Substitutions in a minibinder against a bacterial octanoyltransferase

The target was a bacterial octanoyltransferase, with the sequence: MVEIEIIDWGRTRYAEAFEEQKARVARRKAGDCGDALIFTEHDPVYTMGLRKGADQHLIWDEATLAEHGVEVFKSNRGGDITYHGPGQIVGYPILSLHARKDLHAYLRDLEEVVIRTLTGFGLESARREGKTGIWLETRKICAIGVAVKSWITYHGFALNVAPDLNHFNGIVPCGITDGTVTSMANELGYSIGMADVKAALAVEFRKVFANTATDNE

The starting binder had the sequence: MNEFLEEAEKEAERLLKKYTDYEELKKAMAEMRKRLRKKYPKDVKAGDQVVLSIILDYLDEFKRR

The predicted pose of the binder on its target:
Amino acid sequence: MVEIEIIDWGRTRYAEAFEEQKARVARRKAGDCGDALIFTEHDPVYTMGLRKGADQHLIWDEATLAEHGVEVFKSNRGGDITYHGPGQIVGYPILSLHARKDLHAYLRDLEEVVIRTLTGFGLESARREGKTGIWLETRKICAIGVAVKSWITYHGFALNVAPDLNHFNGIVPCGITDGTVTSMANELGYSIGMADVKAALAVEFRKVFANTATDNE
Amino acid sequence: MNEFLEEAEKEAERLLKKYTDYEELKKAMAEMRKRLRKKYPKDVKAGDQVVLSIILDYLDEFKRR
Repeated sequence: MVEIEIIDWGRTRYAEAFEEQKARVARRKAGDCGDALIFTEHDPVYTMGLRKGADQHLIWDEATLAEHGVEVFKSNRGGDITYHGPGQIVGYPILSLHARKDLHAYLRDLEEVVIRTLTGFGLESARREGKTGIWLETRKICAIGVAVKSWITYHGFALNVAPDLNHFNGIVPCGITDGTVTSMANELGYSIGMADVKAALAVEFRKVFANTATDNE
Repeated sequence: MNEFLEEAEKEAERLLKKYTDYEELKKAMAEMRKRLRKKYPKDVKAGDQVVLSIILDYLDEFKRR
């Protein structure tokens, strides 16, 4: 069994990371590399997914965006508009689903990774019916949005460790009409190292996706 | 759902290989998407964004070759 590779890109611009994900999807399809979980933090950016009307949820005008140093990018992931920036761990699983072509199971497994990781830090989180991402009650702590090409995954999840939550004021994300956003730092009341959270995510990712590798259905 | 996505992938790959004109490929992809939405109506709500993502990836691949 080939072990899932853990890669850390450090801090990247979203547009360049998007191109690198597509390049790795092609390499994975060709058999030139194995499955990977890639971590990064992005320079501040609002990304718009494919949901109709996502651009209407951008609040800040060009002057305000420039003032805060936030770029805007049209992405091809599922979902609405969201924010990425320093203090948020972005995780990009580049995995083949050819052994089990089941996108719903993949999404549930990503959710499980995040939930288990947060439990390890003393935070009890859950899915919320009718909404994307991982929540503590009505406070969203992790956004999830994916894409698939040739049954190879890309995009993934964004976990709020300690980002500047005021940057979320520039958007109205779909599904946050009766809730707010939060972070691990806000919920715990103290600082948590990005490296510790990445290490925990990697452990839980391997546990959850190792179980699915033996699933015949 | 898996059949919806599988067929979209196979059709998009076939269309990429068939066409040499970008505008004609775009039209064919749009017609394919419409056809598959009718064939798998119960999967449209959850899967149509994924199918659109697949189409956009193949159109981008055309532009890059």

All structures were predicted, and each binding outcome was computed from the modelled interface rather than measured.

The first design changed E to D at position 6, in the binder's first helix, and predicted binding was improved. Both acids formed a salt bridge with target K101 and lay against target W151, but aspartate traded packing on K101 for a hydrogen bond to W151. The shorter side chain probably placed the carboxylate better. This design became the running best.

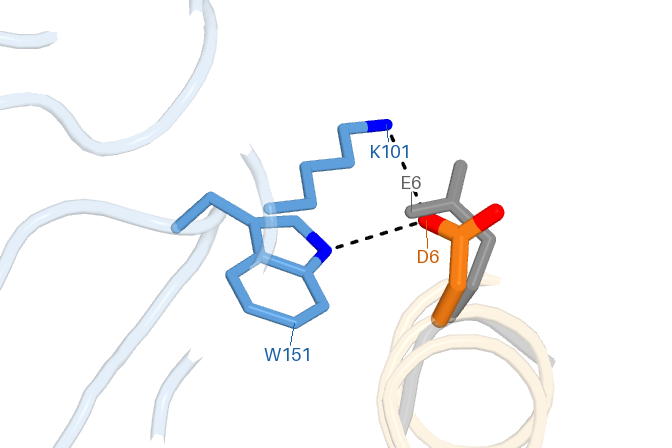
E to D at position 6, with the old side chain in gray, the new one in orange, and target K101 and W151 in blue. Only one of the repeated predictions is pictured each time, with dashes for its possible hydrogen bonds; the discussion ignores those that don't recur across predictions.

Changing D to L at position 6 greatly reduced predicted binding. Leucine made neither polar interaction and only grazed target K101 and W151, while binder N2 lost its packing against K101. The site appeared to need a polar partner, and D6 was retained.

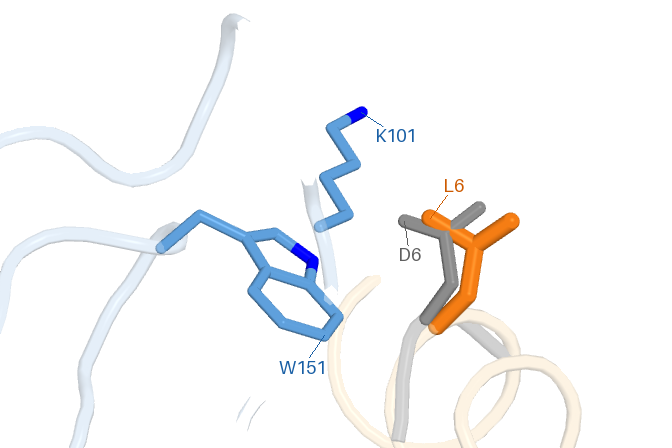
D to L at position 6, beside target K101 and W151.

In the third helix, Y to F at position 58 was predicted to be deleterious and was dropped. Both rings rested against target K149, so the contacts did not explain the result, although removal of the hydroxyl suggested that polarity mattered here.

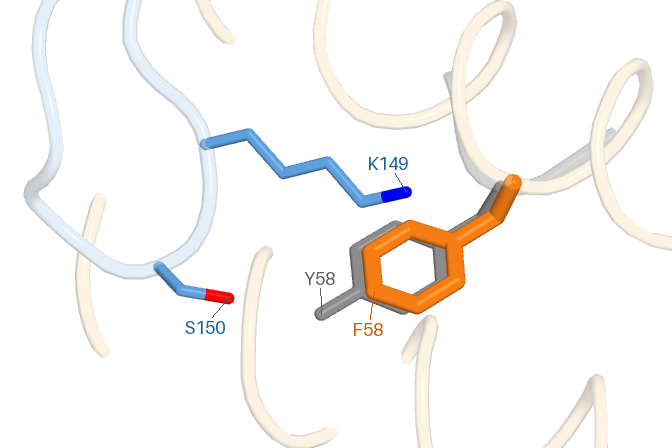
Y to F at position 58, with target K149 and S150.

With E to L at position 9, in the first helix, predicted binding was reduced. Glutamate had hydrogen-bonded to the side chain and backbone of target S150, whereas leucine packed against target K149 and W151. Binder Y58 gained a hydrogen bond to S150, apparently too little compensation, and E9 stayed.

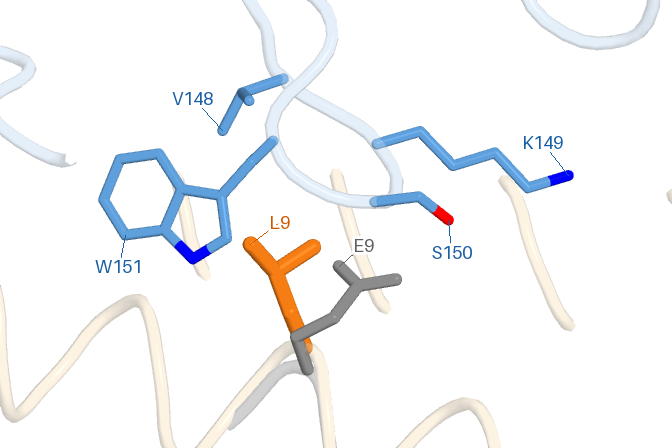
E to L at position 9, near target V148, K149, S150 and W151.

The substitution of Q to R at position 49, in the third helix, was predicted to be deleterious. Glutamine had touched target L50 and R51 and hydrogen-bonded to the backbone of target G79. Arginine kept only the R51 contact, bringing two positive charges together. Repulsion and the lost bond were plausible causes, and the running best stood.

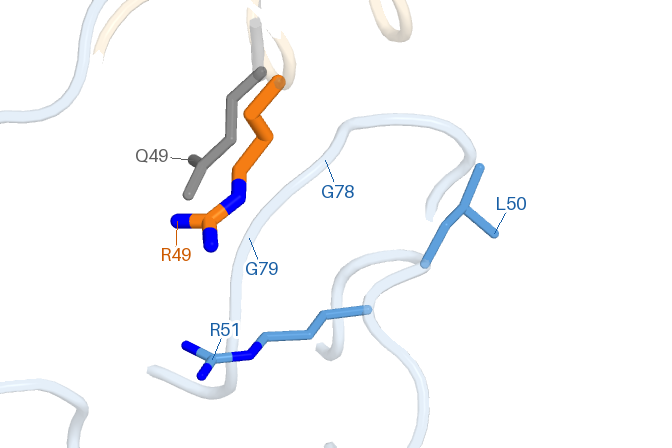
Q to R at position 49, with target L50, R51, G78 and G79.

Predicted binding was unchanged by Y to D at position 58. A salt bridge replaced ring packing against target K149. Among other shifts, binder D57 gained salt bridges to target K22 and K149 but lost its hydrogen bond to target N76. Set beside phenylalanine, this suggested that a polar group mattered more than a ring. Y58 was kept.

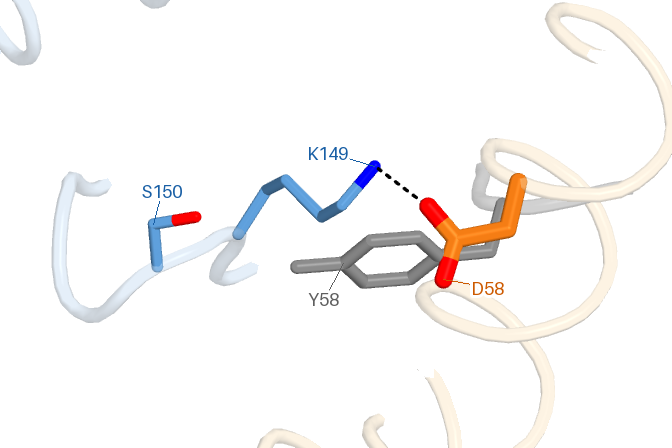
Y to D at position 58, with target K149 and S150.

A design carrying L to F at position 52, in the third helix, was predicted to be neutral and was not carried forward. Either side chain lay against target L50, and the larger ring found no additional partner.

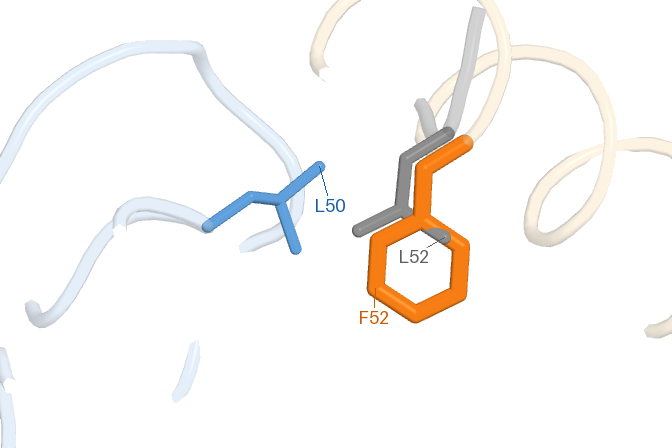
L to F at position 52, beside target L50.

Near the start of the first helix, N to E at position 2 left predicted binding unchanged. Asparagine had hydrogen-bonded to the backbone of target K101 and touched target D102; glutamate instead formed a salt bridge with K101 and touched target W151. Binder L5, D6 and Q49 lost some packing, perhaps offsetting the new charge pair. N2 remained.

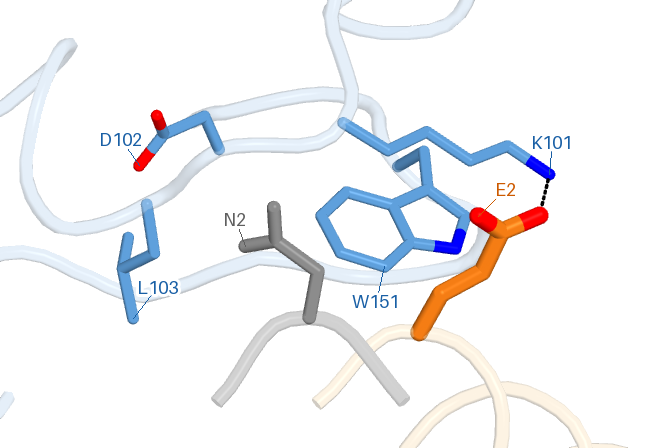
N to E at position 2, with target K101, D102, L103 and W151.

S to G at position 53, in the third helix, was predicted to be neutral. Serine's hydrogen bond to the backbone of target N76 disappeared, as did the bond from binder D57 to N76. New contacts from binder E9 and D57 to target K149, and from binder Y58 to target S150, may have compensated. Serine was retained.

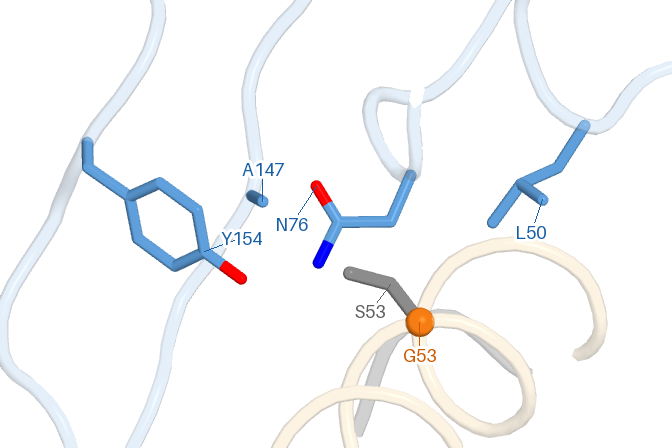
S to G at position 53, near target L50, N76, A147 and Y154.

Changing D to A at position 57, one helical turn further along, greatly improved predicted binding. Alanine gave up hydrogen bonds to target N76 and Y154 but still touched target K149. Several other contacts shifted, with binder I54 now meeting target V148. A carboxylate is costly to strip of water, and its bonds here may not have repaid that cost; alanine also favors a helix. This design became the running best.

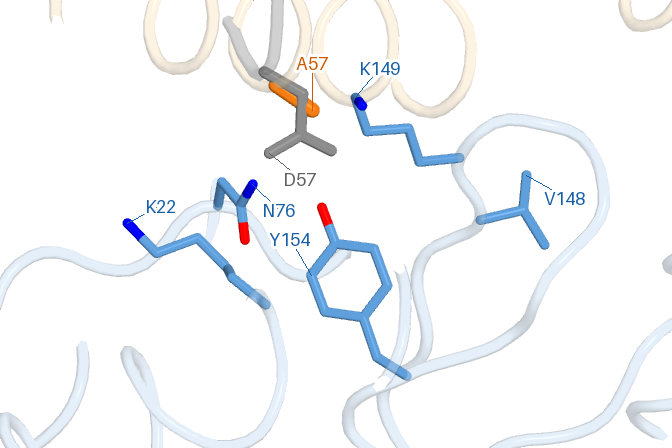
D to A at position 57, with target K22, N76, V148, K149 and Y154.

On that background, Q to E at position 49 was predicted to be beneficial. Glutamate preserved the packing against target L50 and G78 and the hydrogen bond to the backbone of target G79. It added packing, a backbone hydrogen bond and a salt bridge with target R51, probably because it supplied a complementary charge in nearly the same shape. E49 was carried forward.

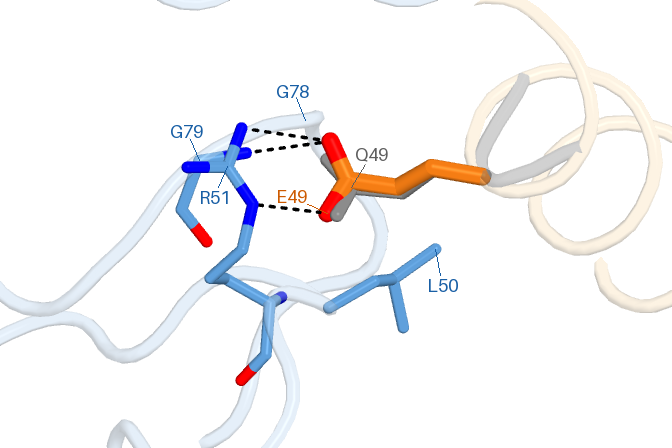
Q to E at position 49, with target L50, R51, G78 and G79.

Predicted binding was reduced by E to K at position 49. Lysine lost the salt bridge and backbone hydrogen bonds and scarcely reached target L50 and K52. As with arginine, a positive charge seemed ill suited to this basic loop, so E49 stayed.

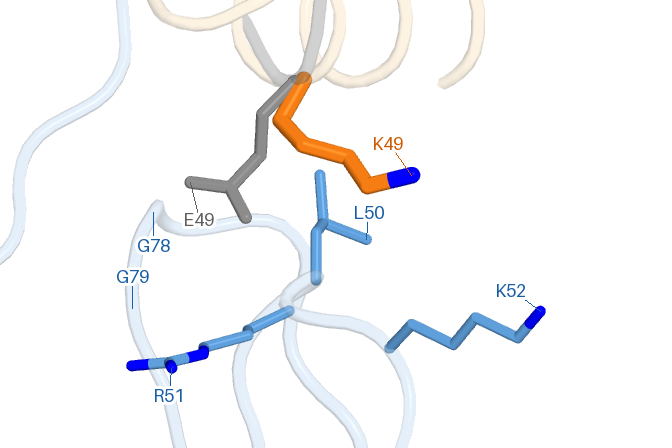
E to K at position 49, with target L50, R51, K52, G78 and G79.

The substitution of E to D at position 9 improved predicted binding and entered the running best. Glutamate had packed along target K149, S150 and W151 and bonded to the backbone of the latter two. Aspartate kept only the S150 backbone bond, which leucine had lacked. That bond may have been the important one, but the contacts did not explain the gain.

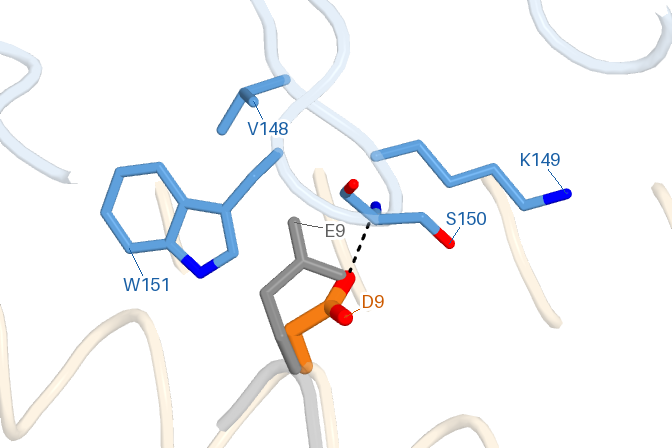
E to D at position 9, near target V148, K149, S150 and W151.

In the first helix, L to V at position 5 was predicted to be neutral. The smaller valine still met target W151 but no longer reached target L103. Binder M1 and N2 made new contacts with L103, possibly making up the difference. L5 was kept.

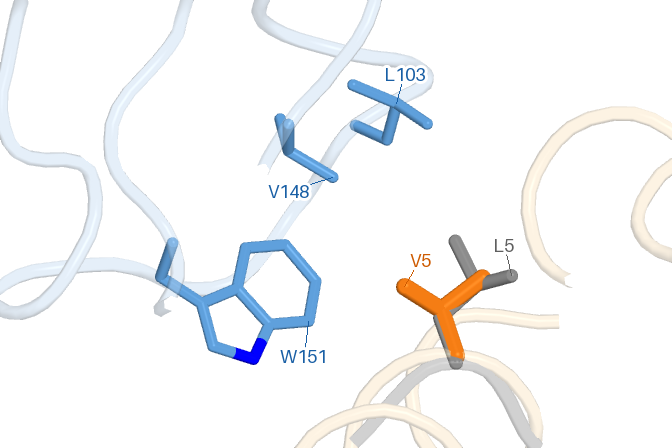
L to V at position 5, with target L103, V148 and W151.

With V to Y at position 50, in the third helix, predicted binding was unchanged. Tyrosine maintained the contact with target L103 and extended to target V146, but binder E49 lost its hydrogen bond to the backbone of target R51. The effects may have cancelled, and V50 remained.

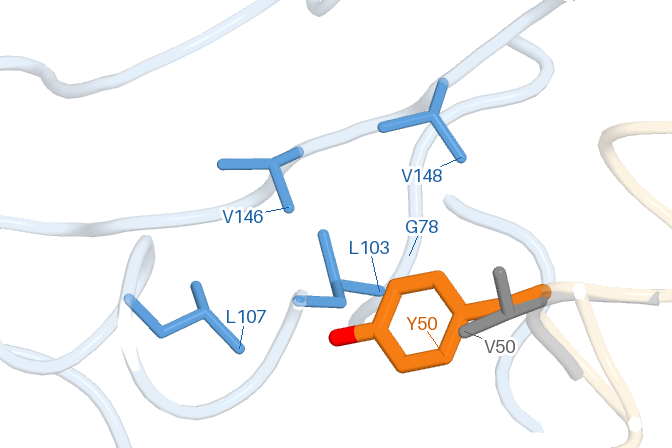
V to Y at position 50, near target G78, L103, L107, V146 and V148.

At the end of the third helix, R to H at position 64 was predicted to be neutral and was not adopted. Arginine had formed a salt bridge with target E19 while lying near the like charge of target K22. Histidine made no lasting contact, presumably removing attraction and repulsion together.

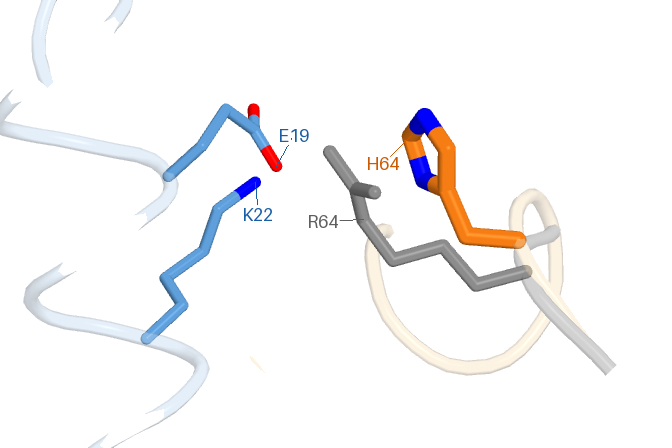
R to H at position 64, with target E19 and K22.

The best design overall combined D6, D9, E49 and A57, and its predicted binding was greatly improved over the start, with a confidently modelled interface. Its sequence was: MNEFLDEADKEAERLLKKYTDYEELKKAMAEMRKRLRKKYPKDVKAGDEVVLSIILAYLDEFKRR

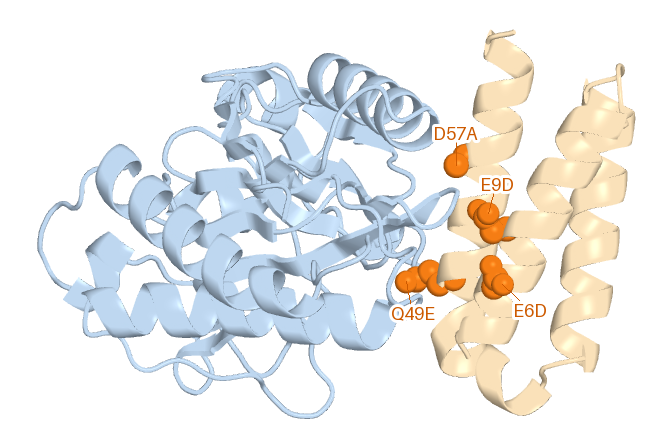
The final complex, with the target in pale blue, the binder in pale orange and side chains that differ from the start as orange spheres.

Taken together, the predictions favored a binder that met the target's basic loops with well-placed acids. On the first helix, this meant aspartate at position 6 for target K101 and W151, and at position 9 for the backbone of target S150. On the third, it meant glutamate at position 49 for target R51 and G79, but a small, uncharged alanine at position 57. Position 58, beside target K149, accepted the polar side chains of tyrosine or aspartate.

Hydrophobic binder residues at positions 5, 50 and 52 covered target W151, L103 and L50 and tolerated the size changes tried, while binder D60 and E61, never varied, paired with target K22 and K149. The predictions disfavored leucine at positions 6 and 9, a positive charge at 49, aspartate at 57 and phenylalanine at 58.